# A minibinder on a methionine-rich face of orotate phosphoribosyltransferase

The surface this minibinder covered on orotate phosphoribosyltransferase was built around a short, methionine-rich stretch of helix. Beside it ran a glycine-methionine-proline loop, with lysines, a glutamate and an asparagine around the margins. All structures and binding outcomes described here were predicted by computer, and none was measured.

Target sequence: MKLESKKVVIQKKDEQVYSFLNHLENFQKLMPESIEKFEMLGADAFVFALKGMPEIALERAEASAYRQMVLKAKDGKIPFLLKVDLESISENETQVQFCFEGNFNPMMAMMIKSPIAKFIETLADKMTIL

Starting binder, 91 residues: HILSEKEKTELLRKAFEAFIELLEKGGEDPASNKTKEIREARRKLKKAIKDLKKVKREDYKDENAKDIYRKRLLFEEYLNNPSGKKKFLSQ

Predicted structure:
């Protein structure tokens, strides 16, 4: 299963946008209003919970400086990735898109597709008001 | 009695956790019912579904209650057909 947010343009350099995301505590600022828990697990992971949803832990995976950052599911049994793609449009304009990737059975996919799509759309929206 | 928003939310969260646990143990494979852990995980999901039935039909004017109802039906469908062959709740 692969879901993509809308692409948003942020009035900042790609270095500034990447630096913001690279401090994982800043993901708390991107969370929807339904957030019930957000806690850092050291500098390289965090756990969060949305209303009515299980806790999710994400940890730093790979990155390409100023182009992509990847977080992966920390717990490991149902692996998925949250990717953030950055593209410099101009000196002070950066395009951002969030992507969710994971292999789920059809029933799990049916249950989580809409909540995850809404979640990554909210992350994109919140980036525009920083 | 009527469940609070917090109580409804907690019931739904527990149902999701039980469902994820069952999937992680390989509960979609019919042969997997051999293990004690998978039978226990299936029982936890059945209990969580029973608890979700405490959300009454008269609450369905609330969007949260409607969401709980739809998800409960999907959890029930999984228990009846864990192999994942398509069955539609509606057309």
């Amino acid at each position: 299963m692969k879901l993509e947010s809308k692409k948003v343009v942020i009035q900042k350099k790609d270095e500034q946008v990447y630096s913001f995301l690279n401090h994982l505590e800043n993901f708390q600022k991107l969370m929807p209003e339904s957030i019930e828990k957000f806690e850092m697990l050291g500098a390289d992971a965090f756990v969060f919970a949305l209303k009515g949803m299980p806790e999710i832990a994400l940890e730093r995976a790979e990155a390409s400086a100023y182009r992509q950052m990847v977080l992966k599911a920390k717990d490991g049994k149902i692996p998925f990735l949250l990717k953030v793609d950055l593209e410099s449009i101009s000196e002070n304009e950066t395009q951002v898109q969030f992507c969710f990737e994971g292999n789920f059975n059809p029933m799990m996919a049916m249950m989580i597709k809409s909540p995850i799509a809404k979640f990554i759309e909210t992350l994109a929206d919140k980036m525009t008001i920083l | 009695h009527i469940l609070s928003e917090k109580e409804k939310t907690e019931l739904l969260r527990k149902a999701f956790e039980a469902f994820i646990e069952l999937l992680e143990k390989g509960g979609e494979d019919p042969a997997s019912n051999k293990t004690k852990e998978i039978r226990e995980a299936r029982r936890k999901l059945k209990k969580a579904i029973k608890d979700l039935k405490k959300v009454k039909r008269e609450d369905y004017k609330d969007e949260n209650a409607k969401d709980i109802y739809r998800k409960r039906l999907l959890f029930e469908e999984y228990l009846n057909n864990p192999s994942g062959k398509k069955k539609f709740l509606s057309q």

The binder's first helix lay across the target's Gly52–Pro54 loop and reached its Met107, Met108 and Met111, while the third helix also met Met107 and Met111. Each round added mutations to the current lead, initially this starting design. Mutated residues always belong to the binder, and the partners they touch belong to the target.

## The first and third helices over the methionine patch

Round 1 tried R13Y/L23Q/Y78F. Arg13 had rested on the target's Gly52 and Met53, Leu23 on Asn105 and Met108, and Tyr78 on Met107. For this combination, predicted binding was lower. The variant could not be placed reliably, so any explanation is tentative, but a polar glutamine may have been a poor cover for Met108.

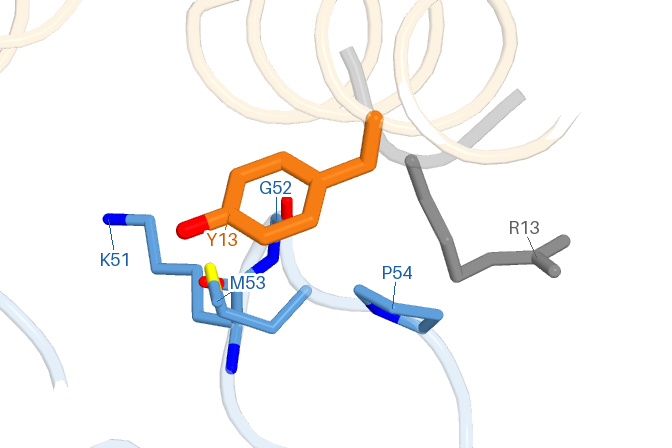
R13Y laid onto the earlier pose near target Gly52, Met53 and Pro54, with the old side chain gray, the new one orange and target residues blue. Dashes in these pictures mark polar contacts in a single prediction; only those that persist from model to model count as bonds in the text.

Round 2 introduced F16Y/E28Y/F75N. Phe16 had sat among target Met53, Pro54 and Met111, Glu28 had hydrogen-bonded to Asn105, and Phe75 had touched Met111. This binder was predicted to engage the target less tightly than the current lead. No dependable pose emerged. Bringing a hydroxyl and an amide toward Met111 plausibly carried a cost, since polar groups give up water when buried.

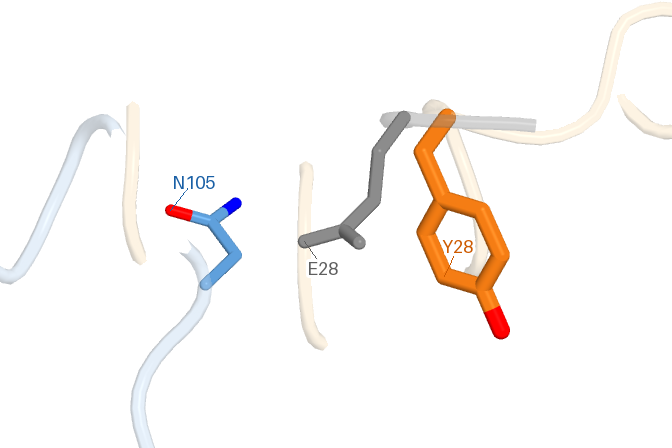
E28Y superimposed on the earlier pose beside target Asn105.

In round 3, L12F/F75L/Y78F changed a leucine that grazed target Gly52 and the rings lying on Met111 and Met107. With these applied, modelled binding was roughly maintained, and the lead stayed unchanged. Phe12 reached Gly52 and Met111, while Leu75 and Phe78 kept their predecessors' partners, suggesting that other nonpolar groups could serve there. Binder Phe16 and Lys71 gained contacts, but Glu28 lost its hydrogen bond.

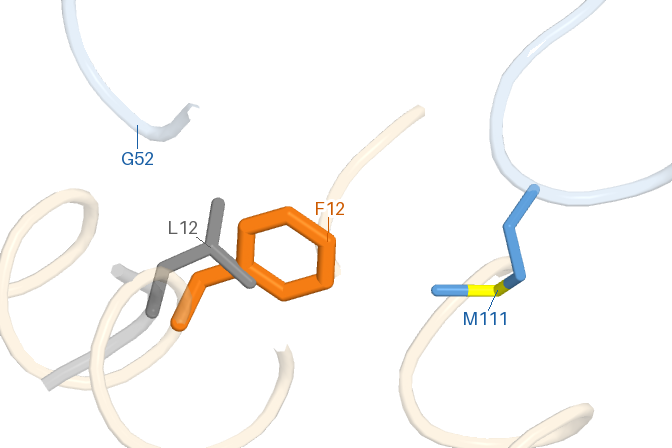
L12F with target Gly52 and Met111.

Round 4 combined F16Y/E24L/E28Q, altering the ring among target Met53, Pro54 and Met111 and the glutamates that met Lys77 and Asn105. Against the current lead, the prediction was weaker binding. The pose was unresolved. Tyr16 had now appeared in two unfavorable variants, which cast suspicion on its hydroxyl without isolating it.

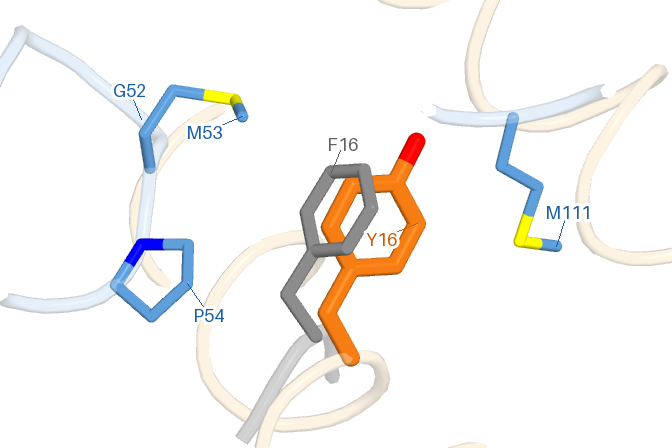
F16Y overlaid on the earlier pose among target Met53, Pro54 and Met111.

Round 5 made T9D/E28D. Thr9 had skimmed target Glu36, Lys51 and Gly52, and Glu28 had bonded to Asn105. Computed binding held about steady, and the pair was not kept. Asp9 settled against Lys51 and Asp28 preserved the hydrogen bond, so these peripheral sites apparently accepted a short acid.

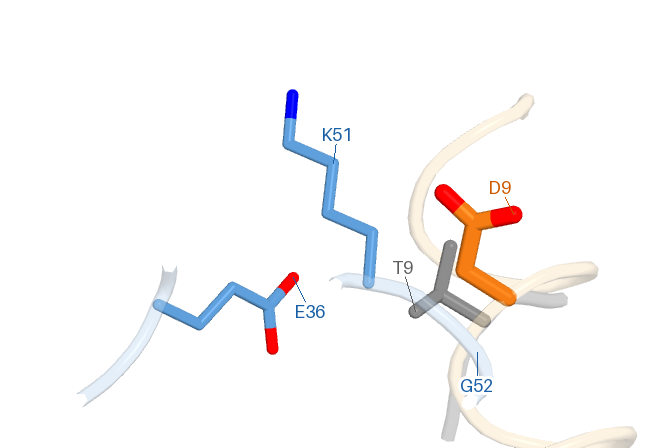
T9D near target Glu36, Lys51 and Gly52.

Round 6 tested E17D/F75K, where Glu17 had leaned on target Pro54 and Phe75 on Met111. The resulting binder was expected to hold less tightly than the current lead. Its placement was uncertain. Position 75 had accepted leucine, whereas asparagine and lysine both accompanied losses, consistent with Met111 preferring a nonpolar neighbor.

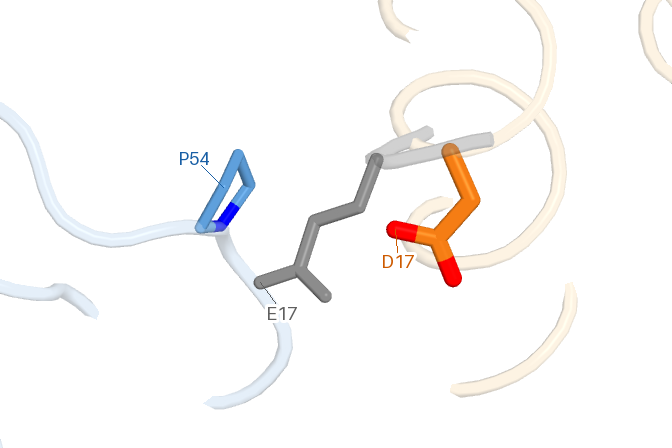
E17D beside target Pro54.

Round 7 brought L23R/E77Q. Leu23 had covered target Asn105 and Met108, and the binder's Glu77 had touched Met107. With both applied, predicted binding was reduced. There was no trustworthy pose to inspect, but as in round 1, a polar replacement for Leu23 may have spoiled the packing on Met108.

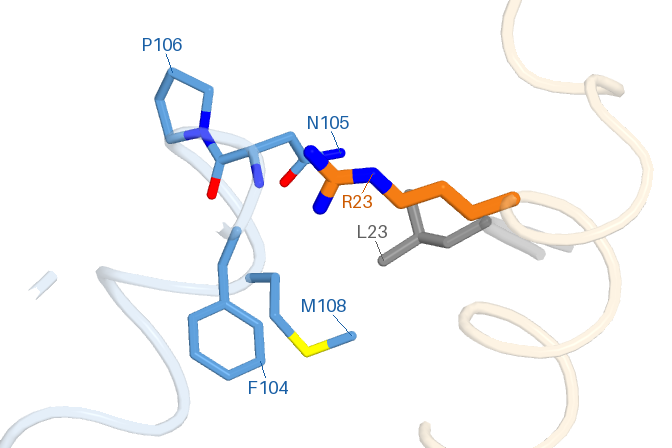
L23R placed on the earlier pose near target Phe104, Asn105, Pro106 and Met108.

Round 8 was I20M/E28D/L74A. Ile20 had contacted target Pro54 and Met108, Glu28 had bonded to Asn105, and Leu74 had met Met111. Relative to the current lead, modelled binding was weaker. No clear arrangement emerged. Since Asp28 had been tolerated before, the more flexible Met20 or the much smaller Ala74 seemed the likelier cause.

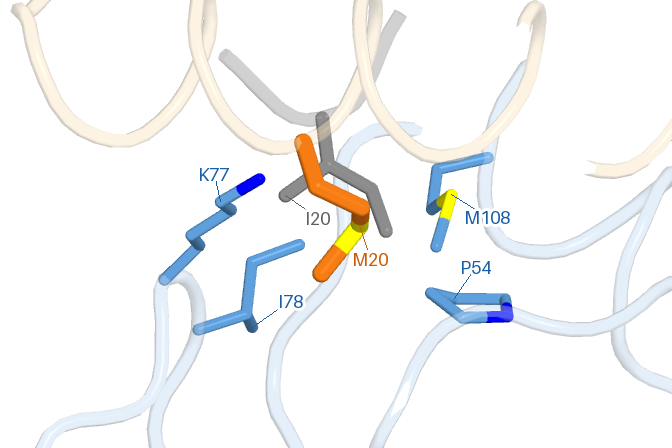
I20M among target Pro54, Lys77, Ile78 and Met108.

Round 9 paired F19L/N64H. Phe19 had spanned target Met107, Met108 and Met111, while Asn64 had no regular partner. For this pair, computed binding was lower. The binder's position was ill defined, though leucine may have been too small to bridge the methionines as a flat ring could.

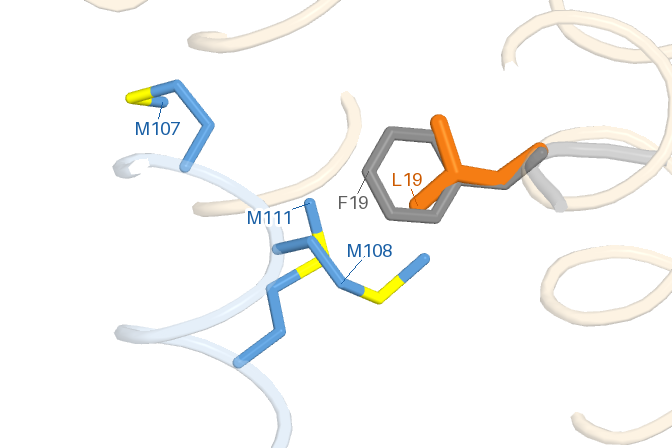
F19L against target Met107, Met108 and Met111.

Round 10 tried R72L/S83K, in the third and fourth helices, where neither original residue had consistently touched the target. The binder bearing them was predicted to engage far more tightly than the current lead, and it took over that role.

Leu72 lay against target Met111, whereas Lys83 found no lasting partner. The pose also shifted: binder Phe16 reached Ile112, and Leu23 and Pro30 reached Met107, while Leu23 and Glu28 lost their interactions with Asn105 and Leu74 left Met111. Replacing a charge with hydrocarbon beside a methionine is the most natural explanation, although the mutations were not tried separately.

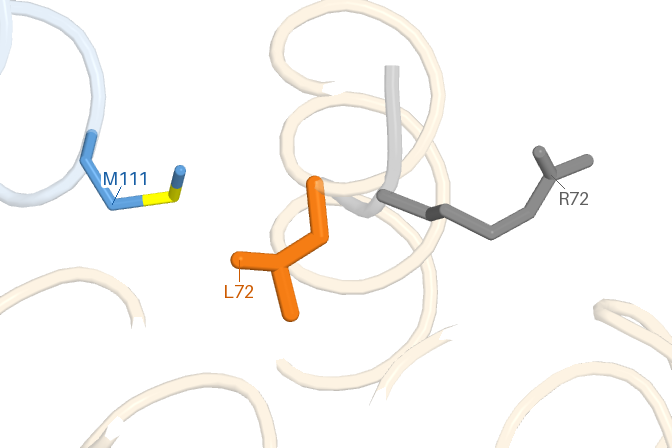
R72L beside target Met111.

## The target's Lys51 loop

Round 11 added T9S/A31L/A65E. In the shifted pose Thr9 had rested on target Lys51, and neither alanine had a stable contact. With these applied, predicted binding was enhanced, and all three were carried forward. Glu65 lay against Lys51 and Gly52, Ser9 only brushed that region, and Leu31 made no lasting contact. Binder Arg13 gained a hydrogen bond to the backbone of target Leu50. Glutamate's reach and its charge near a lysine may have helped, but the gain belonged to the set.

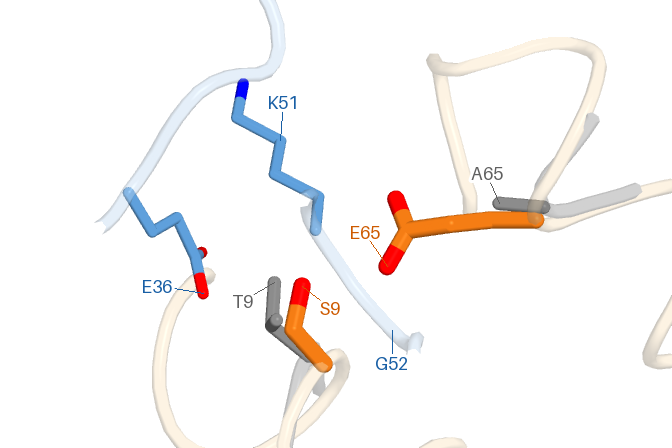
T9S and A65E near target Glu36, Lys51 and Gly52.

## The fourth helix, the central patch and the rim

Round 12 examined F19I/D67N/F88W. Phe19 had covered target Met107, Met108 and Met111, Asp67 had grazed Ser114 and Pro115, and Phe88 had met Met107, Met110 and Met111. Compared with the current lead, predicted binding was far weaker. Trp88 kept the same partners, but Ile19 retained only Met111 and Asn67 lost its slight contact. Together with round 9, this pointed toward a need for the broad ring at 19.

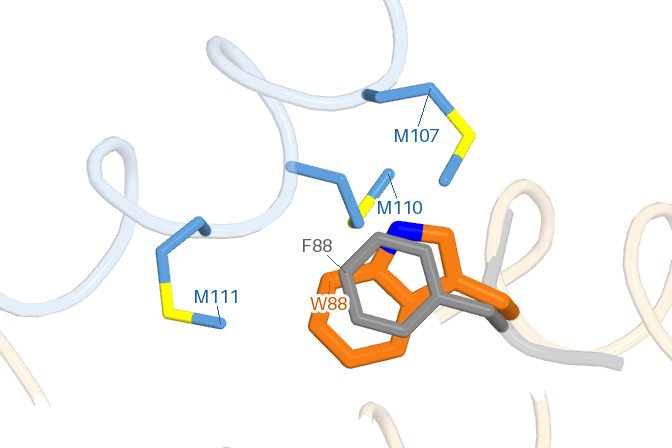
F88W with target Met107, Met110 and Met111.

Round 13 made E24Q/L89Y. Glu24 had formed a salt bridge with target Lys77, and Leu89 had sat on Pro106 and Met107. For this variant, modelled binding was lower. Both replacements kept those neighbors, but neutral Gln24 could not form the salt bridge, a plausible part of the cost. Binder Gly27 also lost its backbone hydrogen bond to Asn105, and Gln91 left Met110.

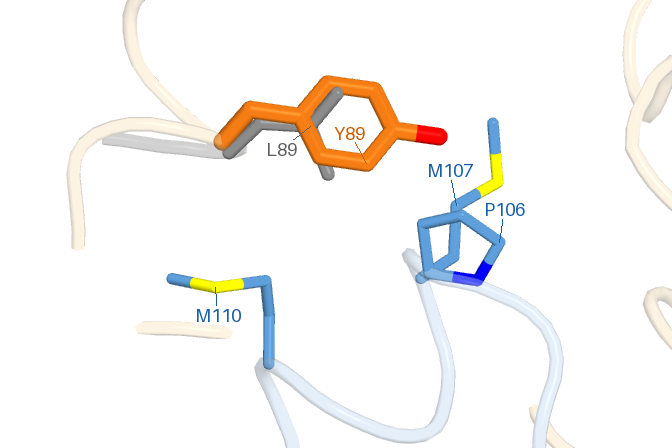
L89Y near target Pro106, Met107 and Met110.

Round 14 introduced R13V/F16N/L23R. Arg13 had paired with target Glu36 and hydrogen-bonded to the Leu50 and Met53 backbone. Phe16 had nestled among Met53, Pro54, Met111 and Ile112, and Leu23 against Met107 and Met108. This binder was predicted to engage far less tightly than the current lead. It had no reliable pose, probably because the first helix lost polar anchoring and hydrophobic surface at once.

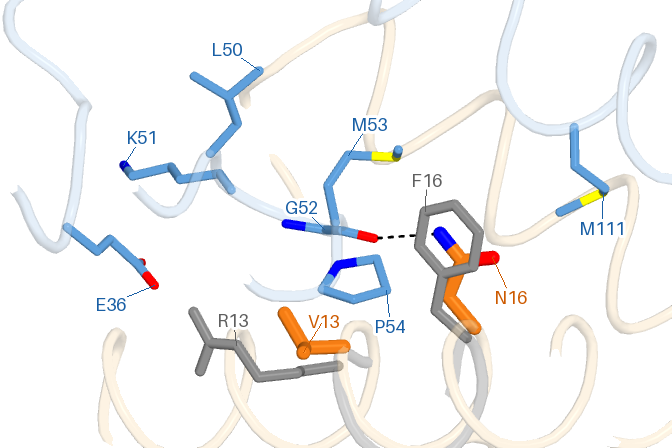
R13V and F16N with target Glu36, the Leu50–Pro54 stretch and Met111.

In round 15, L12R/L72Q/L89I replaced leucines that had touched target Gly52, Met111 and the Pro106–Met107 pair, respectively. With these changes, computed binding was reduced. Arg12 and Ile89 made only glancing contacts, and Gln72 still met Met111 but offered it a polar group. Binder Glu65 left the loop and Phe19 left Met107. New hydrogen bonds from Ser9 and Arg13 apparently did not repay the lost packing.

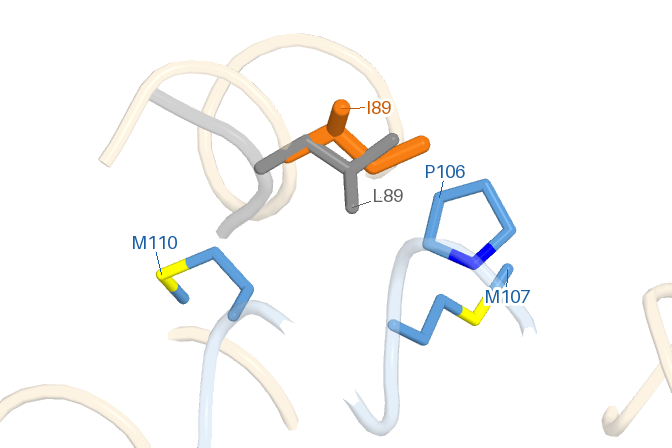
L89I near target Pro106, Met107 and Met110.

Round 16 tested F16L/E24Y/E65N. Phe16 had touched target Met53, Pro54, Met111 and Ile112, Glu24 had paired with Lys77, and Glu65 had met Lys51 and Gly52. Predicted binding was about equivalent to that of the current lead, which was retained. Leu16 kept its partners except Ile112, and Asn65 hydrogen-bonded to the Lys51 backbone. Tyr24 lay along Lys77 while binder Glu21 took over the salt bridge, perhaps offsetting the losses, which included contacts from Arg13 and Phe19.

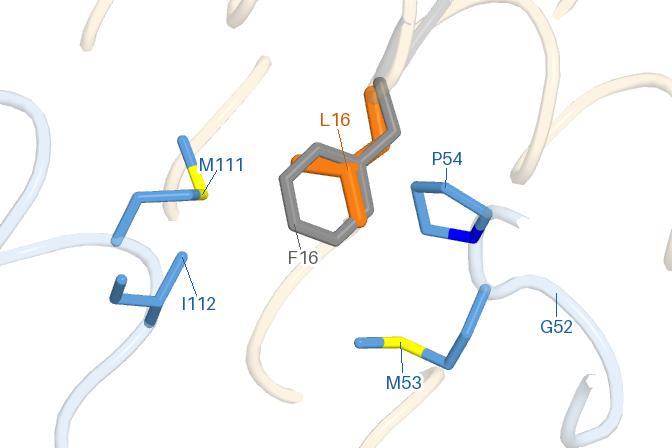
F16L among target Met53, Pro54, Met111 and Ile112.

## The binder's connecting loop and tail

Round 17 combined E24G/E28Q/P30V. Glu24 had paired with target Lys77, Glu28 had skimmed Asn105 through Met107, and Pro30 had rested on Met107. Here predicted binding was lower. Val30 still touched Met107 and Gln28 brushed Asn105, but Gly24 had no persistent contact. The missing salt bridge and glycine's poor support for a helix could both have contributed.

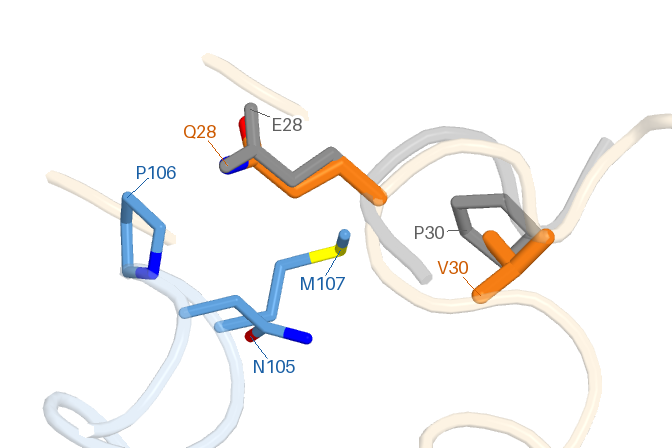
E28Q and P30V beside target Asn105, Pro106 and Met107.

Round 18 tried R13I/L89F/Q91N. Arg13 had tied target Glu36 to the nearby backbone, Leu89 had covered Pro106 and Met107, and Gln91 had touched Met110. The variant was expected to hold less tightly than the current lead. Ile13 stayed against Gly52 and Met53 without arginine's polar bonds, Phe89 kept only Met107, and Asn91 scarcely reached Met110. Losing the arginine network seemed a likely cost, though the tail had loosened too.

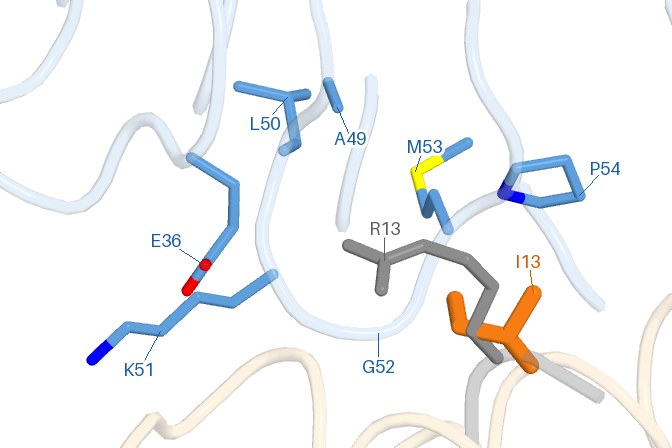
R13I with target Glu36 and the Ala49–Pro54 stretch.

Round 19 made P30W/Y78I/Q91W. Pro30 and Tyr78 had both lain against target Met107, and Gln91 against Met110. With these applied, modelled binding was reduced. The tryptophans kept the existing partners, but Ile78 hardly reached Met107. Binder Gly27 lost its bond to Asn105 and Phe88 left Met111, suggesting that the added bulk disturbed the surrounding fit.

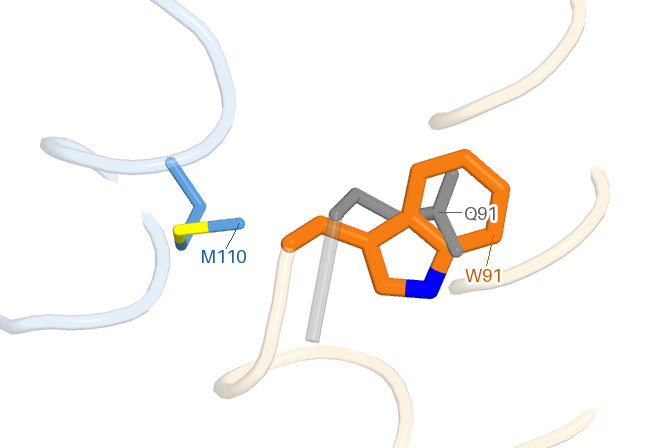
Q91W beside target Met110.

## The interface as a whole

The best design was the one from round 11, carrying T9S/A31L/A65E/R72L/S83K. Its interface was modelled with confidence, and its predicted binding was far stronger than that of the starting design.

Its sequence: HILSEKEKSELLRKAFEAFIELLEKGGEDPLSNKTKEIREARRKLKKAIKDLKKVKREDYKDENEKDIYRKLLLFEEYLNNPKGKKKFLSQ

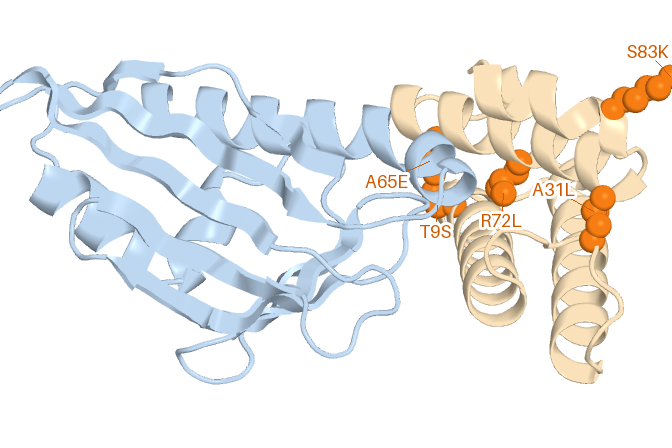
The whole final complex, with the target pale blue, the binder pale orange and side chains that differ from the start as orange spheres.

Because mutations always came in groups, the preferences at single positions remain inferences. The predictions favored a continuous nonpolar cover over the target's methionines, supplied by binder Phe16, Phe19, Ile20, Leu23, Leu72, Phe75, Tyr78, Phe88 and Leu89. Leucine was tolerated at 16 and, in the starting pose, at 75. Positions 19 and 78 seemed to prefer aromatic rings, and 72 and 89 did best as leucine.

Around that cover, the predictions favored binder Arg13 bonding to target Glu36 and the neighboring backbone, an acid within reach of target Lys77, and glutamate or possibly asparagine at 65 against the Lys51 loop. They argued against polar or charged replacements at 16, 23, 72 and 75, smaller side chains at 19, tryptophans added together at 30 and 91, and giving up a rim salt bridge with nothing to take its place.